# Editing a nanobody against an M15C peptidase from Desulfonema

Target, the Desulfonema M15C peptidase: MKKKYLIIIIWLVCIVSQNHGFGFQAAGSFEHPVIDSSLTWNQALIKKSGLAAPDDIVKDQVLLTVLYYSFDDKIHQGQIIIHKELAADIKMIFALALKEKFPFQSVIPVSQFDWDDNKSMKANNTSGFNYRNAAGSKSLSQHAFGRAVDINPFLNPYIKNNISLPLGSQYKPGKPGTLSHNSPLVKAFLNLGWIWGGNWKTIKDYQHFQKPRAK

Starting nanobody, numbered sequentially like the target: QVKLEESGGGSVQAGGSLRLSCAASGHDIWNFKAGWFRQVPGKEREGVARILTIVGLKWYADSVRDRFTISQDNAKNTVYLQMNSLKLEDTAIYYCTLTELFYETSSSGKRVWGQGTQVTVSS

Predicted starting complex, target first:
Amino acid sequence: MKKKYLIIIIWLVCIVSQNHGFGFQAAGSFEHPVIDSSLTWNQALIKKSGLAAPDDIVKDQVLLTVLYYSFDDKIHQGQIIIHKELAADIKMIFALALKEKFPFQSVIPVSQFDWDDNKSMKANNTSGFNYRNAAGSKSLSQHAFGRAVDINPFLNPYIKNNISLPLGSQYKPGKPGTLSHNSPLVKAFLNLGWIWGGNWKTIKDYQHFQKPRAK
Amino acid sequence: QVKLEESGGGSVQAGGSLRLSCAASGHDIWNFKAGWFRQVPGKEREGVARILTIVGLKWYADSVRDRFTISQDNAKNTVYLQMNSLKLEDTAIYYCTLTELFYETSSSGKRVWGQGTQVTVSS
């Protein structure tokens, strides 16, 4: 009897609190998004020990705050680091993604994954700047200049010789958060002059878009 | 430079209606969250209604839900606040605002305010 009354009292207080505070201001709206990243510049650009990006590259980057839908059907807020020249393009891409309800898992600077591209990809994290070589290459990636983005890498894998990376990933076009030739986001990137890794012949890099510096 | 001009304020008896307009110039509003705040003298500004202009998602304060409607006309670069069933406690200066959706973190998300329009509700 006493436990029953205590449970009922707690339940009624929770209901009233939810109706006055939580029911109208629940996390995941555009007014109160789920916060996935709210870093300062210094927190977002914490240099990796032993592989520091040159200052003249870092100074050309900007840290953008963005809104996006995620797979929980809620609005999230995250951050992406990109070359300042490409910031307007990326803002237009996220605006279109929001309009089309294209879901992102997360948009978090790779510094929060210890600058480890594999950790970021395995988490299905959308990202930009990362000072590193291209996969299987001695050449710097376009990510090293802030001139590339990877979108939902676990859903949009890198495929070479029938091996998908990150490990355990599979490319299933038509699923939410996947990219194919018919995707509005792919068309938008191409119309903005970006190159899509899904159009490459020797490998397929479905997550990857880049816009190298013009000569 | 984005500039905001509010109009449509004035005096009305309780139970009446007013329509506020906020016309933006100098920039398209696609990269903004638009909204209305109000302030009673001696009190803090409070949010009234917001709209995410790209997708038309709306938010209302509990005190105005079901009485006020926010809307947009993208062709006129204008946001509206339709205020119905006005109460004495709705008397305030109403401010239009635009806040950037996608912004460089060093800027802290730029917000632009209108000059305000008085709404007075009398019994």

The structures here are computed rather than measured, so every effect on binding is a prediction.

## Round 1: K58P/E104D/T105V

Does K58P/E104D/T105V compromise the nanobody's binding?

Prediction: No, binding is about the same, and the starting design remains the incumbent. In CDR3, D104 lies against target V62 as E104 did. V105 keeps the backbone hydrogen bond and packing with target L63 but, lacking a hydroxyl, loses threonine's other bonds to L63, T65 and Q79. In CDR2, P58 gives up a glancing contact with target F30, and the pose shifts, taking binder K33, R50 and W59 off that ring.

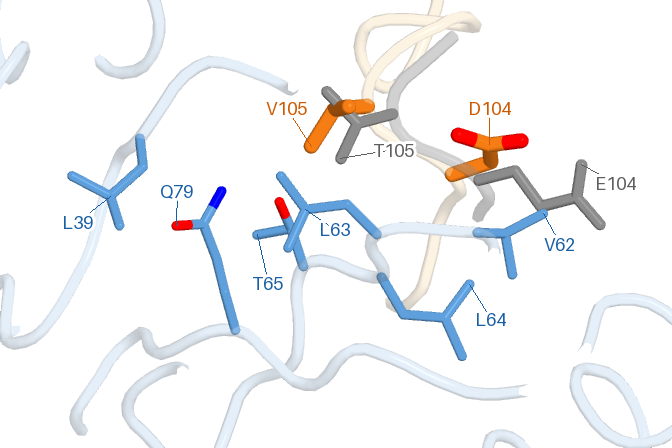
T105V and E104D, with old side chains in gray, new ones in orange, and target residues including V62, L63, T65 and Q79 in blue. The close-ups each come from a single predicted structure, whose polar contacts are dashed; some don't hold up in repeat predictions, and the text doesn't count them.

## Round 2: F102P

Is binding lower or higher after F102P?

Prediction: Far lower, and the edit is dropped. F102 in CDR3 bridges V66 and L67 on a target strand and K91, F94 and A95 on a helix. With proline, the complex cannot be modelled reliably. Proline probably fails to fill this largely hydrophobic site and may also distort the loop.

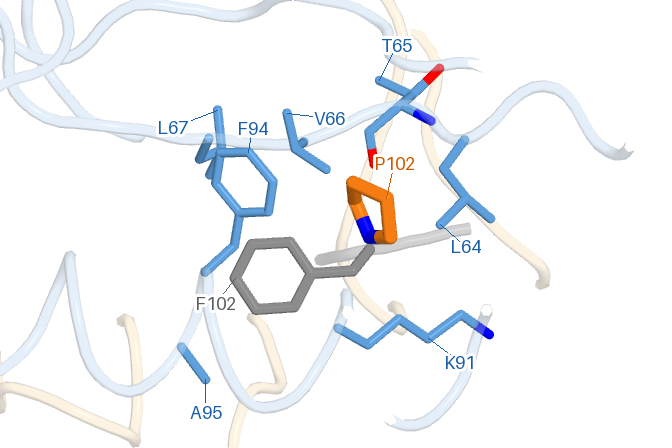
F102P laid onto the earlier design's pose, near target V66, L67, K91, F94 and A95.

## Round 3: T53V

How does T53V affect recognition of the target?

Prediction: Recognition improves, and this design becomes the incumbent. Neither threonine nor valine at this CDR2 position makes lasting contact with the target. Elsewhere, binder W59 gains packing against target H32, and binder E104 against L64. The benefit may be indirect, through the way the loop settles.

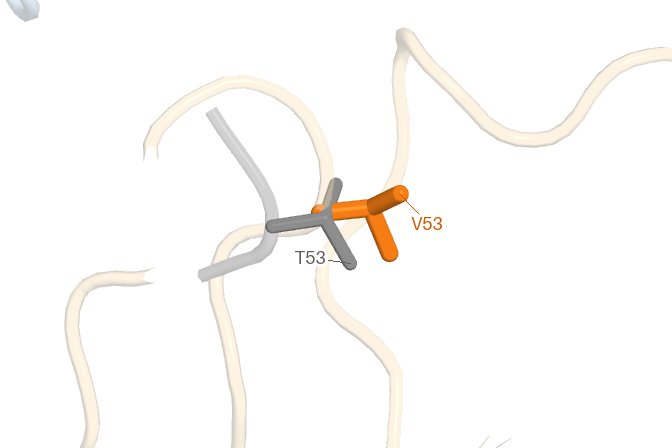
T53V, with no target residue near enough to be drawn.

## Round 4: I54L

Does I54L weaken binding?

Prediction: No, binding is essentially intact, and the incumbent stays. I54 in CDR2 rests on A95 of the target helix, while leucine reaches both A95 and L98. Either hydrophobic shape seems to suit this surface, and the added contact brings no clear advantage.

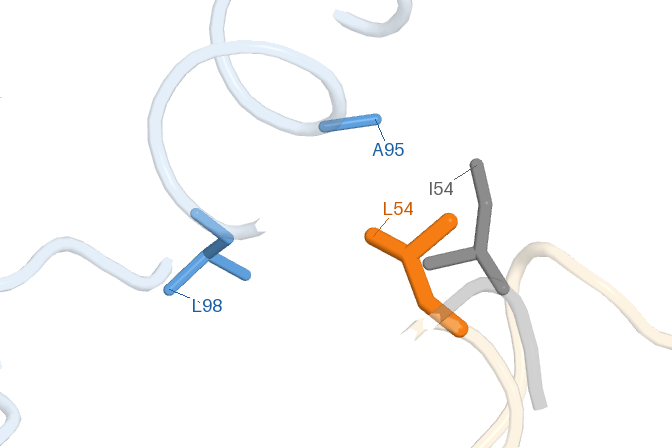
I54L beside target A95 and L98.

## Round 5: L57F

Does binding fall or rise with L57F?

Prediction: Neither; it is about level, so the edit is not kept. L57 in CDR2 packs against target F30, whereas phenylalanine finds no stable partner. The pose shifts: binder K33 and R50 leave F30, while binder V55 moves onto it and away from target K99. These rearranged contacts may offset the losses.

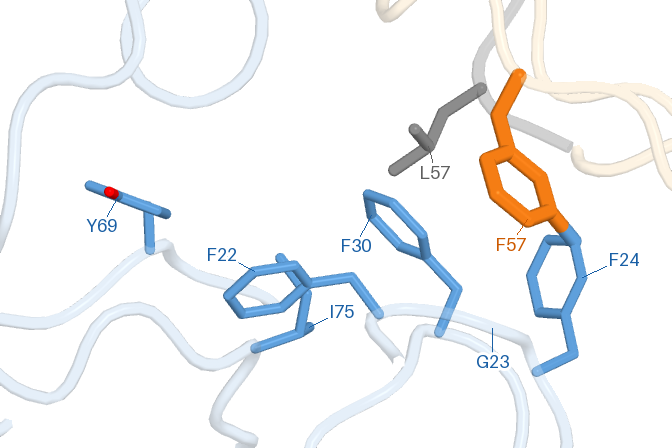
L57F with target residues including F30, Y69 and I75.

## Round 6: R50N

What does R50N do to recognition?

Prediction: Recognition looks essentially the same, and the incumbent stays. R50 in CDR2 lies against target F30 and E31 and forms a salt bridge with E31. Asparagine still touches F30 and hydrogen-bonds to E31, though binder E104 slips off target L64. A neutral polar partner seems sufficient here, perhaps because binder K33 still offers E31 a positive charge.

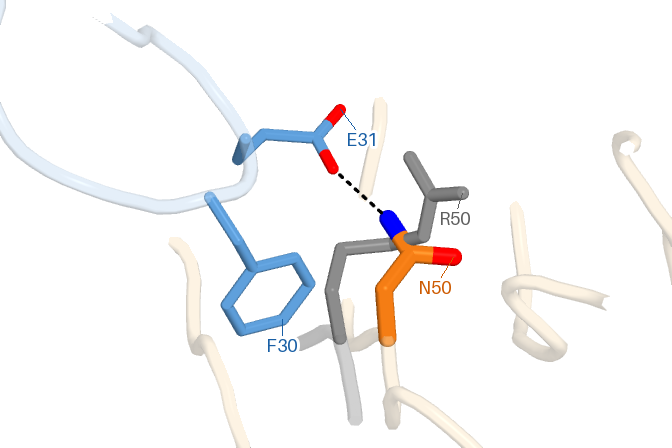
R50N beside target F30 and E31.

## Round 7: S106E

Is binding compromised by S106E?

Prediction: No, it is strengthened, and S106E joins T53V in the incumbent. Serine at this CDR3 position has no persistent target contact. The longer glutamate packs against target W41 and hydrogen-bonds to its backbone. This new foothold plausibly outweighs the loss of packing between binder E104 and target L64.

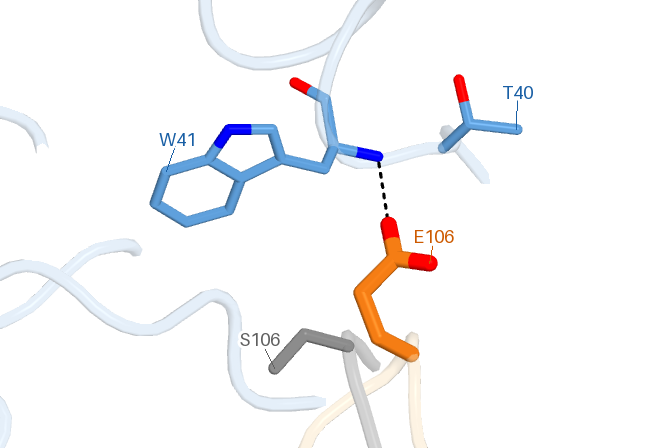
S106E beside target T40 and W41.

## Round 8: L52T

Is binding weaker or stronger after L52T?

Prediction: Weaker, so L52 stays. Both side chains at this CDR2 position touch target F30, but with threonine, binder K33 and R50 lose that ring. Binder V55 trades target K99 for F30, and binder W30 gains A95. The larger, wholly nonpolar leucine probably makes a better seat for the aromatic ring.

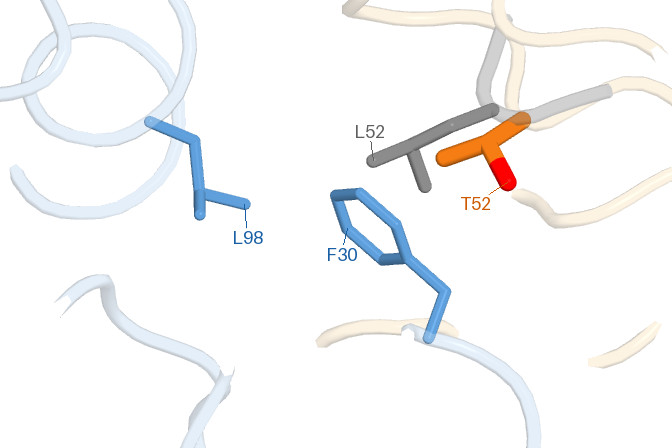
L52T with target F30 and L98.

## Round 9: N31H/K33D/R50G

How well does the nanobody recognise its target with N31H/K33D/R50G?

Prediction: Recognition suffers badly, and all three edits are dropped. Binder position 31 in CDR1 has no regular target contact before or after. Binder K33, also in CDR1, and R50 both packed against target F30 and formed salt bridges with E31. Now G50 contacts nothing consistently, and D33 puts a negative charge beside E31. Lost attraction and added repulsion are a likely explanation, though no single edit can be assigned the blame.

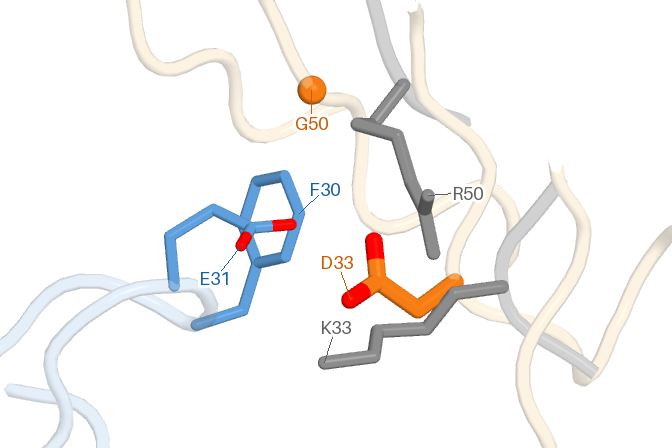
K33D and R50G beside target F30 and E31.

## Round 10: L57K

Does L57K impair binding?

Prediction: Yes, severely, and the incumbent stays. Lysine loses leucine's contact with target F30. Binder K33 and R50 also leave the ring, and K33 loses its salt bridge to target E31, while binder W30 gains target M92 and A95. Phenylalanine gave up the same direct contact without clear cost, so the trouble is more likely a charge in hydrophobic surroundings and the disruption around it.

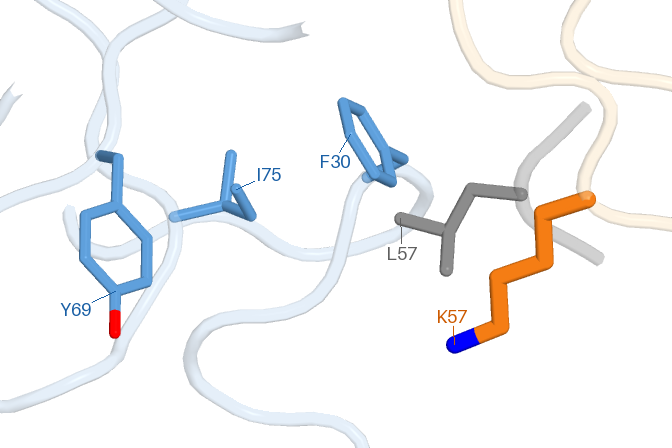
L57K with target F30, Y69 and I75.

## Round 11: Y103Q

Does binding go down or up with Y103Q?

Prediction: Sharply down, so Y103 stays. This CDR3 tyrosine pairs its backbone with target T65 and also packs against that residue. Glutamine keeps the hydrogen bond but loses the packing. Elsewhere, binder W59 leaves target H32 and binder E104 regains L64. Backbone pairing alone appears insufficient, and the broad ring probably helps hold the loop against the strand.

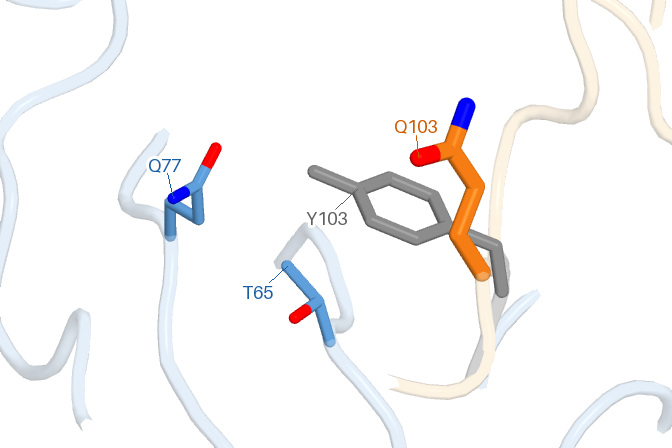
Y103Q near target T65 and Q77.

## Round 12: L57F/F102Y/Y103E

What is the effect of L57F/F102Y/Y103E on recognition?

Prediction: Recognition is far poorer, and the set is rejected. No dependable pose emerges, so the new contacts are unknown. L57F alone was tolerated, which casts suspicion on the CDR3 pair. Y102 adds a hydroxyl where phenylalanine met hydrophobic target residues such as V66, F94 and L98, and E103 removes the ring that covered target T65. Their effects cannot be separated.

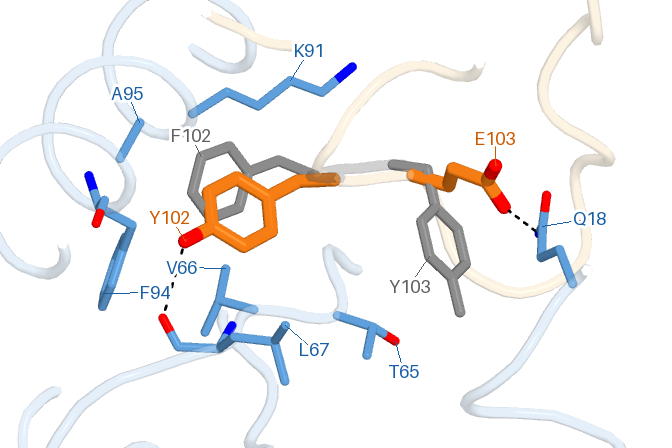
F102Y and Y103E with target residues including T65, V66, L67, F94 and A95.

## Round 13: L101V

Does L101V cost the nanobody any binding?

Prediction: No, binding improves, and L101V is carried into the incumbent. Leucine and valine at this CDR3 position both pack against target L67, and binder I54 now also reaches target K99. The compact, beta-branched valine may suit an extended backbone or let the loops sit closer, but the contacts do not settle the reason.

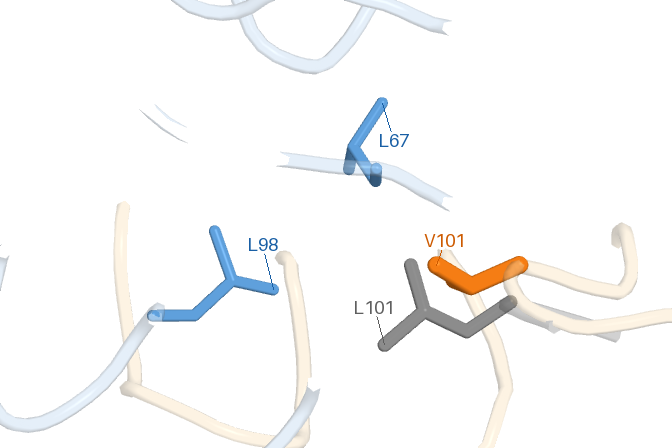
L101V with target L67 and L98.

## Round 14: V55A

Is binding lower or higher with V55A?

Prediction: Neither; it is much the same, and V55 stays. Valine in CDR2 packs against L98 and K99 on the target helix, which alanine only grazes. Binder I54 loses target K99, while binder W30 gains A95. Close packing at position 55 seems to contribute little.

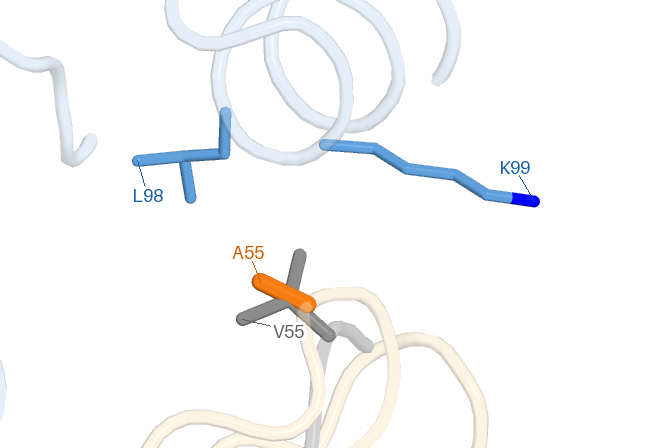
V55A beside target L98 and K99.

## Round 15: I54L/T105V/G109Q

How does recognition change with I54L/T105V/G109Q?

Prediction: It improves, and all three edits enter the incumbent. L54 keeps target A95 but loses K99. V105 again retains backbone pairing and packing with target L63 while giving up threonine's side-chain hydrogen bonds. Position 109 in CDR3 has no sustained target contact as glycine or glutamine, and binder W59 gains packing against target Q25. I54L alone, and T105V in another combination, made little difference earlier, but those backgrounds differed, so the gain cannot be credited to any one edit.

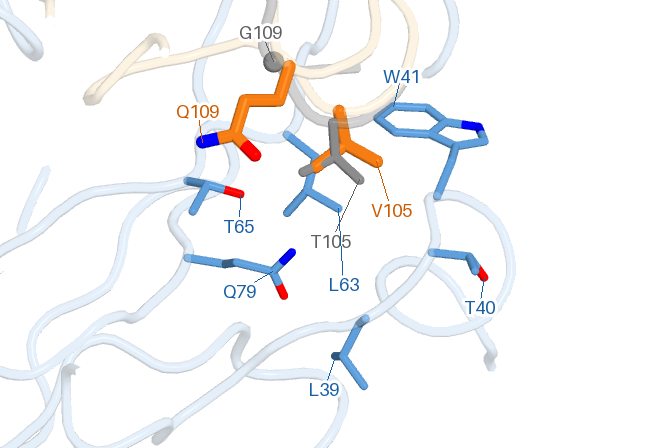
T105V and G109Q with target residues including W41, L63, T65 and Q79.

## The final design

The best design overall carries T53V/I54L/L101V/T105V/S106E/G109Q. It is predicted to bind far better than the starting nanobody, and its interface is modelled with confidence.

Final sequence: QVKLEESGGGSVQAGGSLRLSCAASGHDIWNFKAGWFRQVPGKEREGVARILVLVGLKWYADSVRDRFTISQDNAKNTVYLQMNSLKLEDTAIYYCTLTEVFYEVESSQKRVWGQGTQVTVSS

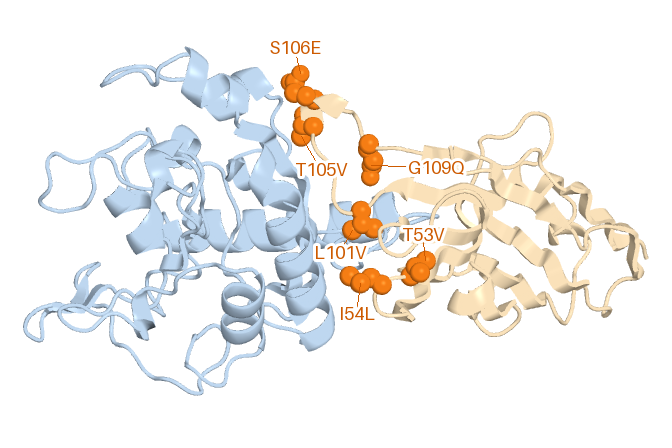
The whole final complex, with the target in pale blue, the binder in pale orange and side chains that differ from the start as orange spheres.

## What does this target want from a binder?

Along the target strand from V62 to L67, the predictions favor a CDR3 that combines backbone pairing with hydrophobic packing. Binder F102 fills the site between strand and helix, Y103 covers target T65, and a compact V101 meets L67. Position 105 pairs with target L63 as either threonine or valine, so its hydroxyl looks dispensable. Glutamate at 106 extends the interface to target W41.

Around target F30 and E31, they favor nonpolar packing with complementary charge. Binder L52, L57 and W59 surround the ring, while K33 and R50 answer the acid, with asparagine an acceptable substitute at 50. On the target helix there is more latitude: binder position 54 takes isoleucine or leucine, and 55 takes valine or alanine. Valine is preferred to threonine at 53, even without direct contact.

The predictions argue against proline at binder position 102, losing the ring at 103, threonine at 52 and lysine at 57. They also disfavor removing both positive partners of target E31 while placing an acid beside it.